Nanobody design against a poly A polymerase head domain-containing protein

Target sequence, possibly a single domain of the protein: MVKDITKQIFEVGGCVRDELLGVHTNDIDFTFVVDDLSLSVDQGWDQMKSFLVDNNFKIFLETKDCFTIRARFPKGHKNEGLVADFVMARKEVGYKEGTRQPILVLGTLHDDLERRDFTLNAMAKDLDGNIIDPFDGRGHLEKGLLVTPLDPIKTLMDDPLRMIRALRFSVTKGFDIHDSVWEAMFTEGLLDKLKAVVSEERIREEITKMFKHDTLHTLRLFADIDAREPQLLEILFGGNLWLLPSSKKK

Starting nanobody, numbered sequentially along the chain: QVQLQQSGGGLVQAGGSLRLSCAASGRTFSDYSMGWFRQAPGKEREFVGGILYNGRRTTYADSVRGRFTISRDDAKATVYLQMNSLKPEDTAVYYCATRREVFSLRRTDLYGIWGQGTQVTVSS

This is the structural model for those sequences.
């Protein structure tokens, strides 16, 4: 039972990146990999929950709509007492028309990592501490370079918030945006999709992080965007955000 | 209008070091990001490295990462390229250049003002 835990649970995402940077992080995320991909999504969920319970994890919160369980590692484990989020590994096979909602099936770790925003966020660490890096995220991290695991146009069209997250990481982490990612931000139809499917609250959260970190650099970055595509700034600031000039002109 | 004056090139043995300088005149240096480029005979100009206007980010070509270091001194309006562990393939004319844009320091087409060039020759 205990030795199978290292084959199904992987530390993923920003915490792996931040560890490689030597930066402290408070949030640790894990991906759970279902051992039989022929199962339904509901059966995979039940497997993840049963795996955690049978291995004496203490479950605090279940959010089935997001395929997430928050749980504490059991006594006797090397990670004893750690509270973390466990997300079921899945593969995106399409998106529902007019939304950001992907159509999901069960997936491998590789399938989970390839669907992430940038390669430096698409790494995993097993419980023995080995880094799994199928998209050269470590190399891009050393260069300070934002690159997508898959085609950048598709990656941004699948989730338009990722274009704003690229801007935010460039400010908050000092990463360079690869030219292919930058050019993908101006793909025809992407701005319409951003406006249609991404909530103003999520946009505000990313923009606020940018301004809190470095206001002058954020302003200069937005000036570069405005010179290329003024309509993006109108989308970012033209809605019901409390910082918006339009609050006085609507 | 900004003008860039380069200095510090020359002949050096493999494994040696050189420091190139690029001094700006005319405008506020702290408004500009700076890049270093090189061009070997018969080859296209290639990116070597760049430094953001505020000094907080540096970017390097893979061929020079770990060996070359870019720094800036805003008080002297000067950017430096420290080249260590030089190899014969580093032989080229080196150029500094300025840009205003803050994204993607690697994009050659966004650099508008160029220095005159400085020869670096690395003997084996």
């Amino acid at each position: 039972m205990v030795k199978d835990i290292t084959k199904q649970i992987f530390e993923v995402g920003g915490c792996v990146r931040d560890e490689l940077l030597g930066v402290h992080t408070n949030d640790i995320d894990f991906t759970f990999v279902v051992d039989d991909l022929s199962l339904s999504v509901d059966q995979g969920w039940d497997q993840m929950k049963s795996f955690l319970v049978d291995n004496n994890f203490k479950i605090f919160l279940e959010t089935k709509d997001c395929f997430t369980i928050r749980a504490r590692f059991p006594k006797g484990h090397k990670n004893e007492g750690l509270v973390a989020d466990f997300v079921m590994a899945r593969k995106e096979v399409g998106y529902k028309e007019g939304t950001r909602q992907p159509i999901l099936v069960l997936g491998t770790l590789h399938d989970d990592l390839e669907r992430r925003d940038f390669t430096l966020n698409a790494m995993a660490k097993d419980l023995d501490g080995n880094i799994i890096d199928p998209f050269d995220g470590r190399g891009h991290l050393e260069k300070g370079l934002l690159v997508t695991p898959l085609d950048p146009i598709k990656t941004l069209m699948d989730d338009p918030l990722r274009m704003i997250r690229a801007l935010r990481f460039s400010v908050t982490k000092g990463f360079d945006i690869h030219d292919s990612v930058w050019e993908a931000m101006f793909t025809e139809g992407l701005l319409d999709k951003l406006k249609a499917v991404v909530s103003e609250e999520r946009i505000r959260e990313e923009i606020t992080k940018m301004f809190k970190h470095d206001t002058l650099h954020t302003l200069r970055l937005f000036a570069d965007i405005d010179a290329r595509e003024p309509q993006l700034l109108e989308i970012l600031f033209g809605g019901n955000l409390w910082l918006l000039p339009s609050s006085k002109k609507k | 209008q900004v003008q860039l004056q380069q200095s510090g090139g020359g002949l050096v043995q493999a494994g040696g070091s050189l420091r190139l300088s690029c001094a700006a005149s005319g405008r506020t240096f702290s408004d500009y990001s700076m890049g270093w480029f090189r061009q070997a005979p018969g080859k296209e100009r290639e990116f070597v490295g760049g430094i953001l206007y505020n000094g907080r980010r540096t970017t390097y070509a893979d061929s020079v990462r770990g060996r070359f270091t870019i720094s800036r001194d805003d008080a002297k309006a000067t950017v430096y390229l420290q080249m260590n562990s030089l190899k014969p393939e580093d032989t080229a004319v080196y150029y500094c250049a300025t840009r205003r844009e803050v994204f993607s320091l690697r994009r050659t087409d966004l650099y508008g003002i160029w220095g005159q060039g400085t020869q670096v020759t690395v003997s084996s």

Nothing here was measured: every structure and every effect on binding is a computed prediction.

The first mutant carried Ser104Arg in CDR3, and its predicted affinity, set against the starting design, came out ahead. The serine had hydrogen-bonded to target Asp179 and, through its backbone, to Asp176. Arginine formed salt bridges with target Asp179 and Glu183 and lay against Trp182, so a long, positive side chain appeared to suit this acidic stretch of helix. Binder Arg106 also gained a salt bridge with target Asp176, while binder Arg57 lost its own, along with its packing against target Phe175. This mutant became the reference, the design to which further changes were made and compared.

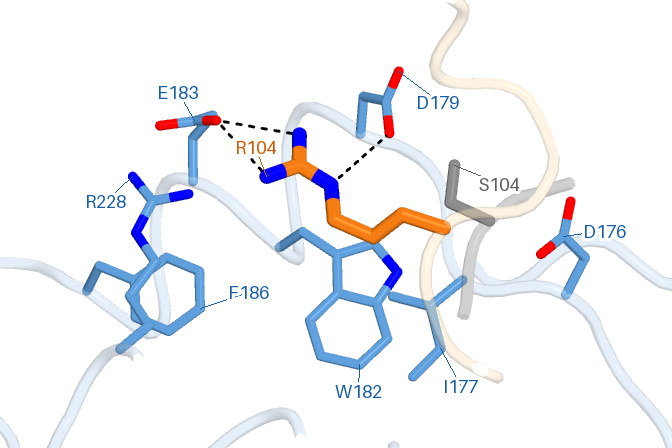
Ser104Arg near target Asp179, Trp182 and Glu183, with the old side chain in gray, the new one in orange and target residues in blue. These views use one predicted model apiece and draw its polar contacts as dashes; the discussion ignores those that don't recur across predictions.

When Tyr53Trp in CDR2 and Phe103Arg in CDR3 went in together, predicted affinity fell sharply. Tyr53 had hydrogen-bonded to target His217 and leaned against Arg220, while Phe103 had nestled among target Trp182, Asp224 and Ile225. The mutant could not be placed reliably on the target. Either a bulkier ring at 53 or a charge in the partly hydrophobic site at 103 could have been responsible.

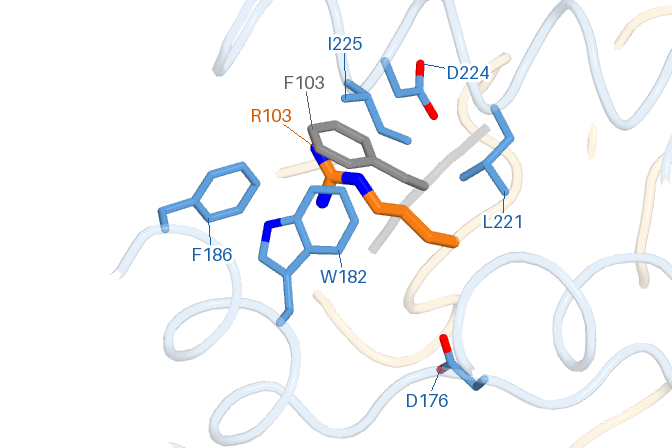
Phe103Arg among target Trp182, Leu221, Asp224 and Ile225.

A quick pass on Tyr53Trp with Arg104Ser suggested a large loss of modelled binding. Restoring the serine removed the charge that had paired with target Asp179 and Glu183, and the tryptophan again replaced the ring beside His217. No dependable complex emerged, and the pair alone could not show how much each change mattered.

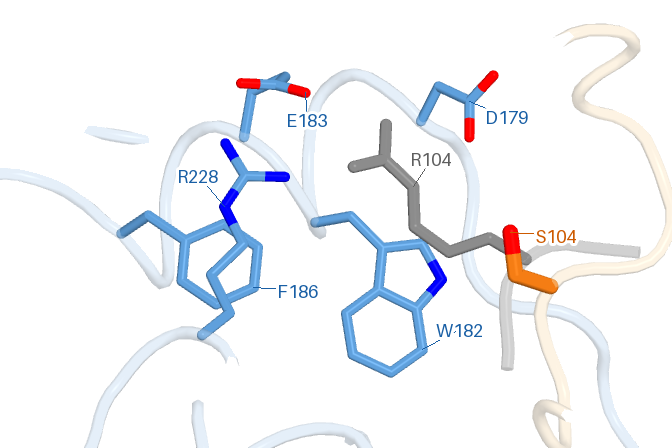
Arg104Ser laid onto the reference pose, near target Asp179, Trp182 and Glu183.

The predicted affinity of the Tyr53Asn mutant came out behind the reference. Asparagine lost the hydrogen bond to target His217 and only grazed Arg220, although binder Thr59 picked up a contact with target Asp176. The amide could form hydrogen bonds in principle, but it probably lacked the reach and broad face of tyrosine.

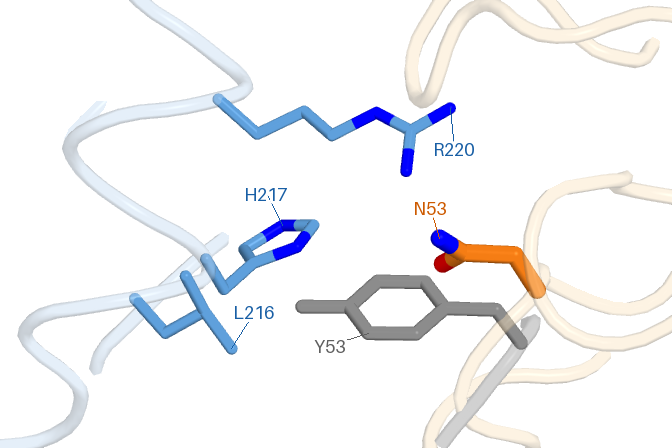
Tyr53Asn beside target Leu216, His217 and Arg220.

With Tyr53Trp put in alone, computed affinity dropped steeply, and the binder found no convincing position. Tryptophan is aromatic and can donate a hydrogen bond, but its larger ring and differently placed donor may have fitted poorly against target His217 and Arg220. This change was enough to account for both earlier double mutants, which left the effect of Phe103Arg unknown.

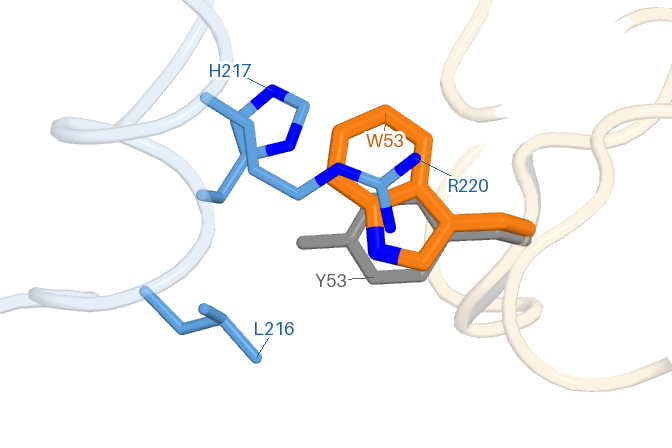
Tyr53Trp laid onto the reference pose, beside target His217 and Arg220.

A first look at Arg57Thr in CDR2 with Arg100Lys in CDR3 pointed to better predicted binding. Arg57 had touched target Gly174 and hydrogen-bonded to the backbone of Phe175. Threonine bonded to the backbone of Gly174 instead and fitted against both Gly174 and Asp176, and binder Thr59 also came into contact with Asp176. Lys100 kept the backbone hydrogen bond that Arg100 had made to target Arg220. A short polar residue plausibly suited the target loop, but neither change was tested alone, so the gain belonged to the pair. Both were carried forward with Arg104 as the new reference.

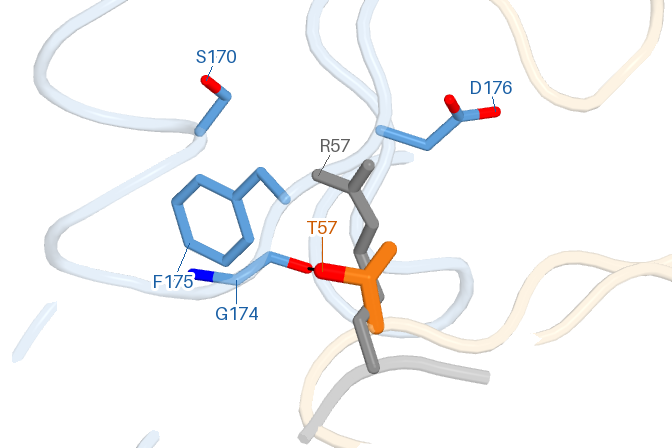
Arg57Thr against target Gly174, Phe175 and Asp176.

Set against this reference, the Leu110Glu mutant in CDR3 came out far behind in predicted affinity. Leu110 had only brushed target Arg228, and a glutamate might have been expected to pair with that residue, yet the placement of the binder became uncertain. So slight a contact did not explain the loss. The leucine may have helped to support the shape of CDR3.

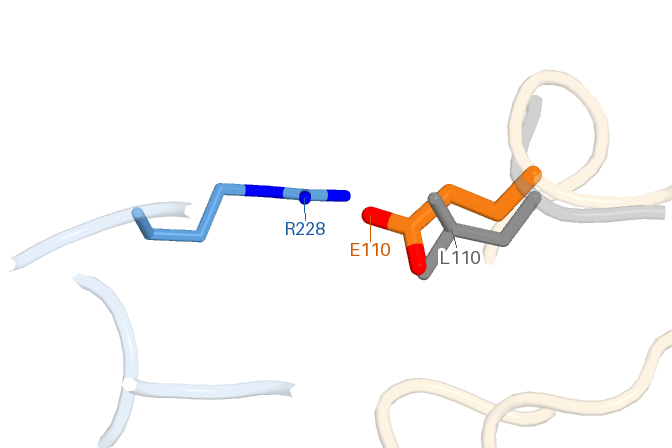
Leu110Glu laid onto the reference pose, near target Arg228.

When Phe103Lys was introduced, modelled affinity fell a long way. The phenyl ring had rested against target Trp182, Asp224, Ile225 and Arg228, and without it no trustworthy binding arrangement was found. Lysine offered a possible partner for Asp224, but a flexible, charged chain was probably a poor substitute for a flat, nonpolar ring beside the tryptophan and isoleucine.

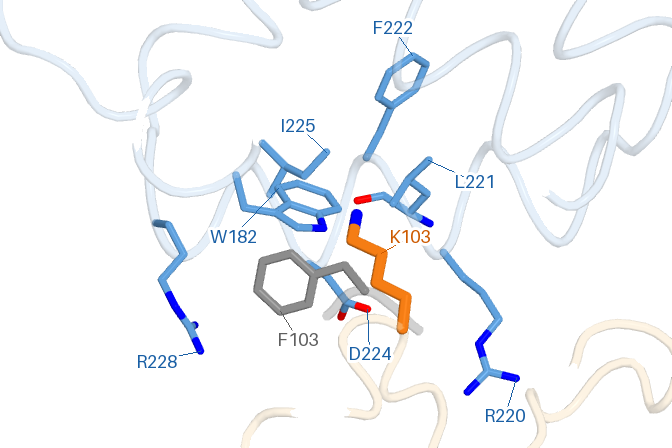
Phe103Lys laid onto the reference pose, among target Trp182, Asp224, Ile225 and Arg228.

A quick check of Lys100Val with Arg107Lys, both in CDR3, indicated severe harm to predicted binding, with no well-defined complex. Lys100 had bonded to target Arg220 through its backbone, and Arg107 had made only glancing contact with target Glu183. Valine retained the backbone and lysine retained the charge, so these contacts offered little explanation. An altered loop conformation was possible, but it could not be assigned to either change.

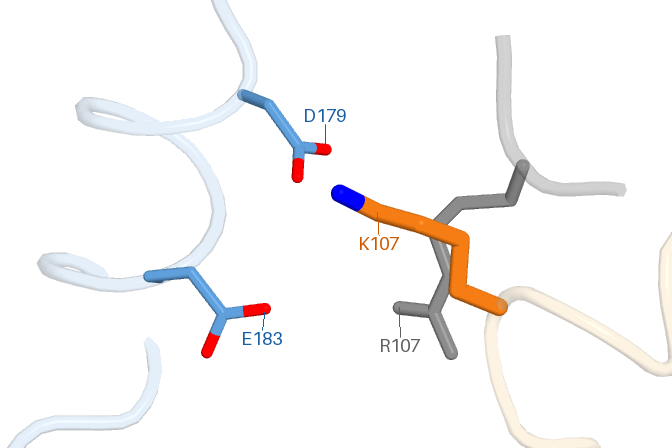
Arg107Lys laid onto the reference pose, near target Asp179 and Glu183.

The computed affinity of the Arg56Gly mutant in CDR2 came out about even with the reference. The salt bridge to target Asp214 disappeared, the glycine made only marginal contact with target Gly174, and binder Arg104 came close to the like charge of target Arg228. The salt bridge therefore seemed dispensable, perhaps because water competes well with exposed charge pairs. The reference kept Arg56.

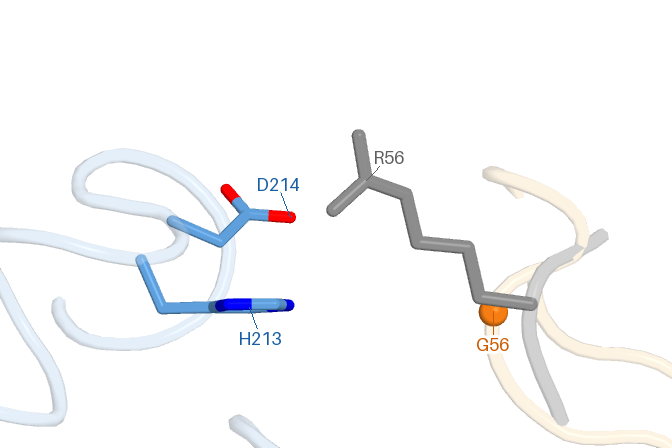
Arg56Gly near target His213 and Asp214.

Putting Tyr53Ser and Thr57Val into CDR2 lowered predicted affinity greatly, and the binder adopted a different pose. Ser53 left the tyrosine's site at target His217 and Arg220 and hydrogen-bonded to the backbone of target Glu142. Val57 lay against target Gly174 and Phe175, but had no hydroxyl to repeat the threonine's bond to Gly174. The new contacts apparently did not make up for the old ones, though the shares of the two changes remained unclear.

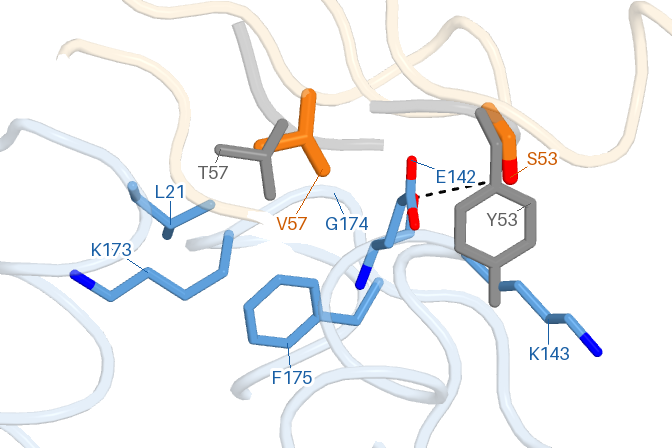
Tyr53Ser and Thr57Val, with the old binder laid onto the new pose, near target Glu142, Gly174 and Phe175.

A brief look at Arg106Glu with Leu110Ala in CDR3 suggested much weaker modelled binding. Arg106 had formed a salt bridge with target Asp176, and Leu110 had lightly touched target Arg228. The pose shifted, and neither new residue held a lasting contact with the target. Reversing the charge beside Asp176 could have caused repulsion, but shrinking the leucine might also have unsettled the loop.

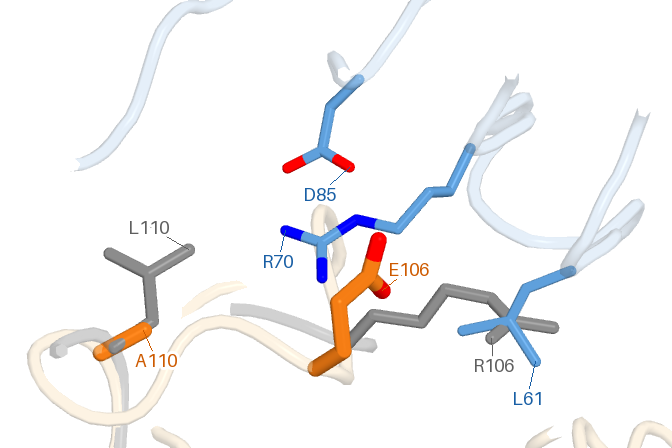
Arg106Glu and Leu110Ala, with the old binder laid onto the new pose and target Leu61, Arg70 and Asp85 drawn.

The Tyr53Arg mutant trailed the reference by a wide margin in predicted affinity and gave no credible docked structure. Arginine had the length to reach the site, but it lacked the ring that had rested against target His217 and Arg220. It would also have brought a positive charge close to Arg220, which may have added to the cost.

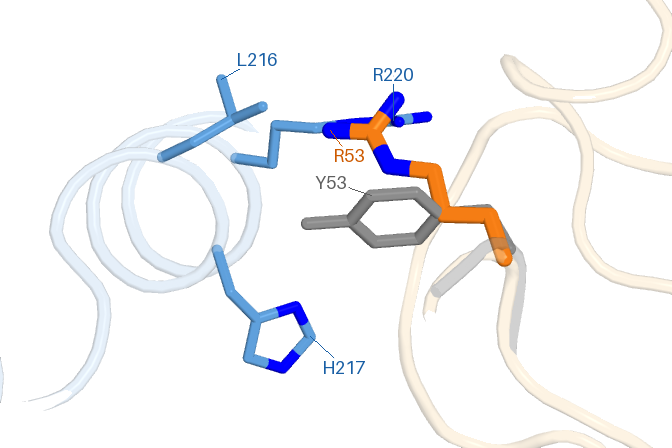
Tyr53Arg laid onto the reference pose, beside target His217 and Arg220.

When Thr57Ser and Lys100Leu were combined, expected affinity declined heavily and the binding geometry was left unresolved. Serine kept a hydroxyl that might have bonded to target Gly174, but lacked the methyl group that may have helped threonine fit against Gly174 and Asp176. Leucine could in principle have kept the backbone bond to target Arg220. This was another loss involving a hydrophobic residue at binder position 100, though again with a second change present.

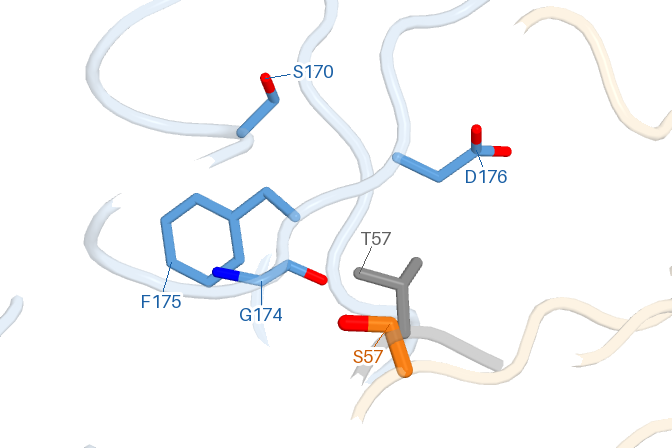
Thr57Ser laid onto the reference pose, near target Gly174, Phe175 and Asp176.

A quick pass on Tyr53Phe showed a major loss of predicted binding, and the binder's position could no longer be trusted. Phenylalanine kept the ring that had lain against target His217 and Arg220 and removed only the hydroxyl. This suggested that the hydrogen bond to His217 was central. Together with the other substitutions, it implied that the site needed both the ring and a polar group at its tip.

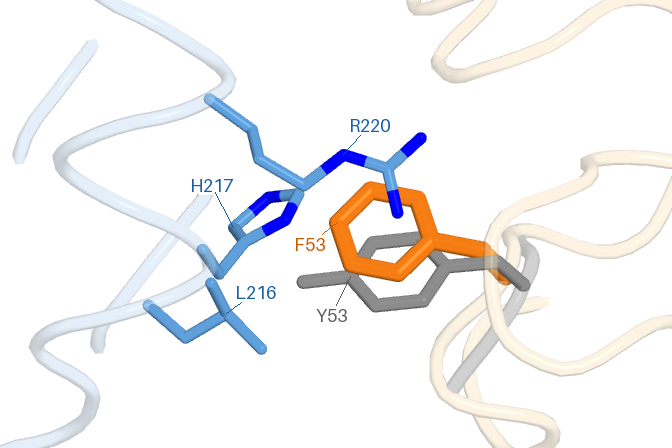
Tyr53Phe laid onto the reference pose, beside target His217 and Arg220.

The modelled affinity of the mutant carrying Tyr53Thr and Arg56Gln came out far below the reference, without a reliable structure for the complex. Threonine had a hydroxyl, but probably held it too near the backbone to reach target His217. Glutamine gave up the salt bridge to target Asp214. Since glycine had been tolerated at 56, the change at 53 was the likelier cause.

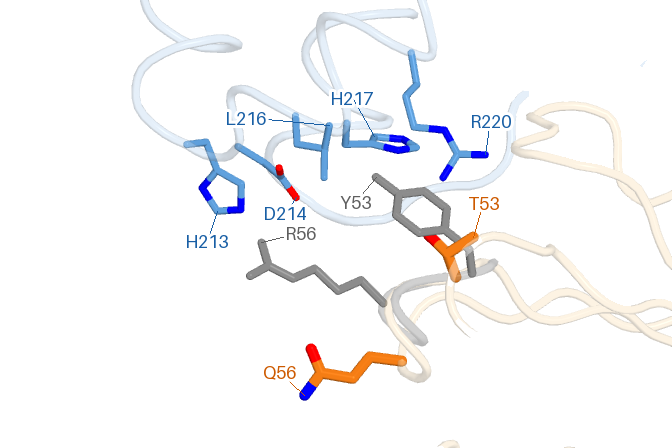
Tyr53Thr and Arg56Gln laid onto the reference pose, near target Asp214, His217 and Arg220.

With Val102Leu and Leu110Val placed in CDR3, predicted affinity fell markedly, and no clear binding mode remained. Val102 had fitted against target His217, Arg220 and Leu221 while its backbone hydrogen-bonded to Asp224, whereas Leu110 had merely skimmed target Arg228. The longer leucine may have crowded the site at 102, but the other replacements of Leu110 had also accompanied large losses, so either change could have been the cause.

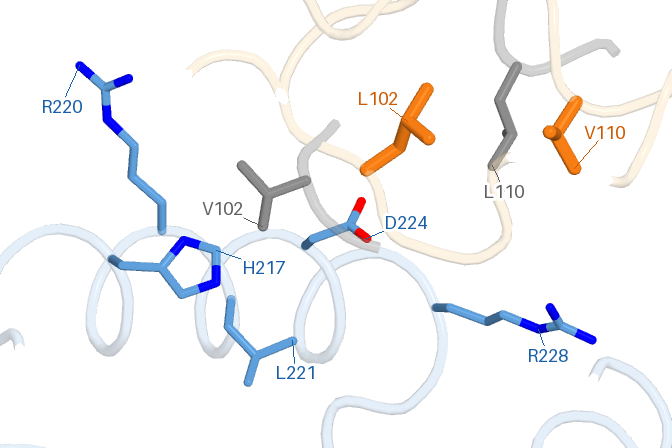
Val102Leu and Leu110Val near target His217, Arg220, Leu221, Asp224 and Arg228.

The best design overall was therefore the reference carrying Arg57Thr, Arg100Lys and Ser104Arg. It was predicted to bind better than the starting nanobody, with moderate confidence in the modelled interface.

Final sequence: QVQLQQSGGGLVQAGGSLRLSCAASGRTFSDYSMGWFRQAPGKEREFVGGILYNGRTTTYADSVRGRFTISRDDAKATVYLQMNSLKPEDTAVYYCATRKEVFRLRRTDLYGIWGQGTQVTVSS

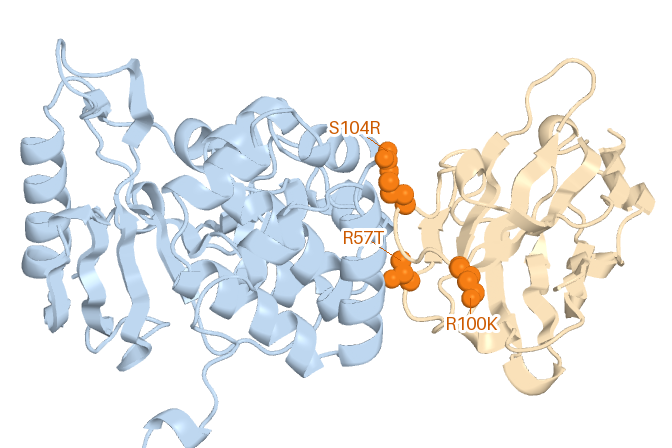
The whole final complex, with the target in pale blue, the binder in pale orange and the side chains that differ from the start as orange spheres.

Taken together, the predictions favored a binder with a close fit to the target helix bearing His217, Arg220, Leu221 and Asp224. They favored tyrosine at binder position 53, supplying both a ring and a hydrogen bond to His217, and a nonpolar ring at 103 against target Trp182 and Ile225. Val102 occupied the space by Leu221, although its need for a small side chain was not tested alone. Backbone hydrogen bonds from binder residues 31 and 100 to target Arg220, and from 102 to Asp224, completed this part of the interface.

On the acidic patch, the predictions favored positive charge: arginine at binder position 104 for target Asp179 and Glu183 and, less certainly, at 106 for Asp176. Threonine at 57, against the target's Gly174 loop, was favored in combination with lysine at 100, while the salt bridge from position 56 appeared optional. The predictions argued against every tested replacement of Tyr53, against lysine at 103 and against glutamate at 110, despite the leucine's slight contact there. On the weaker evidence of paired changes, they also discouraged an acid at 106, hydrophobic residues at 100 and smaller side chains at 110.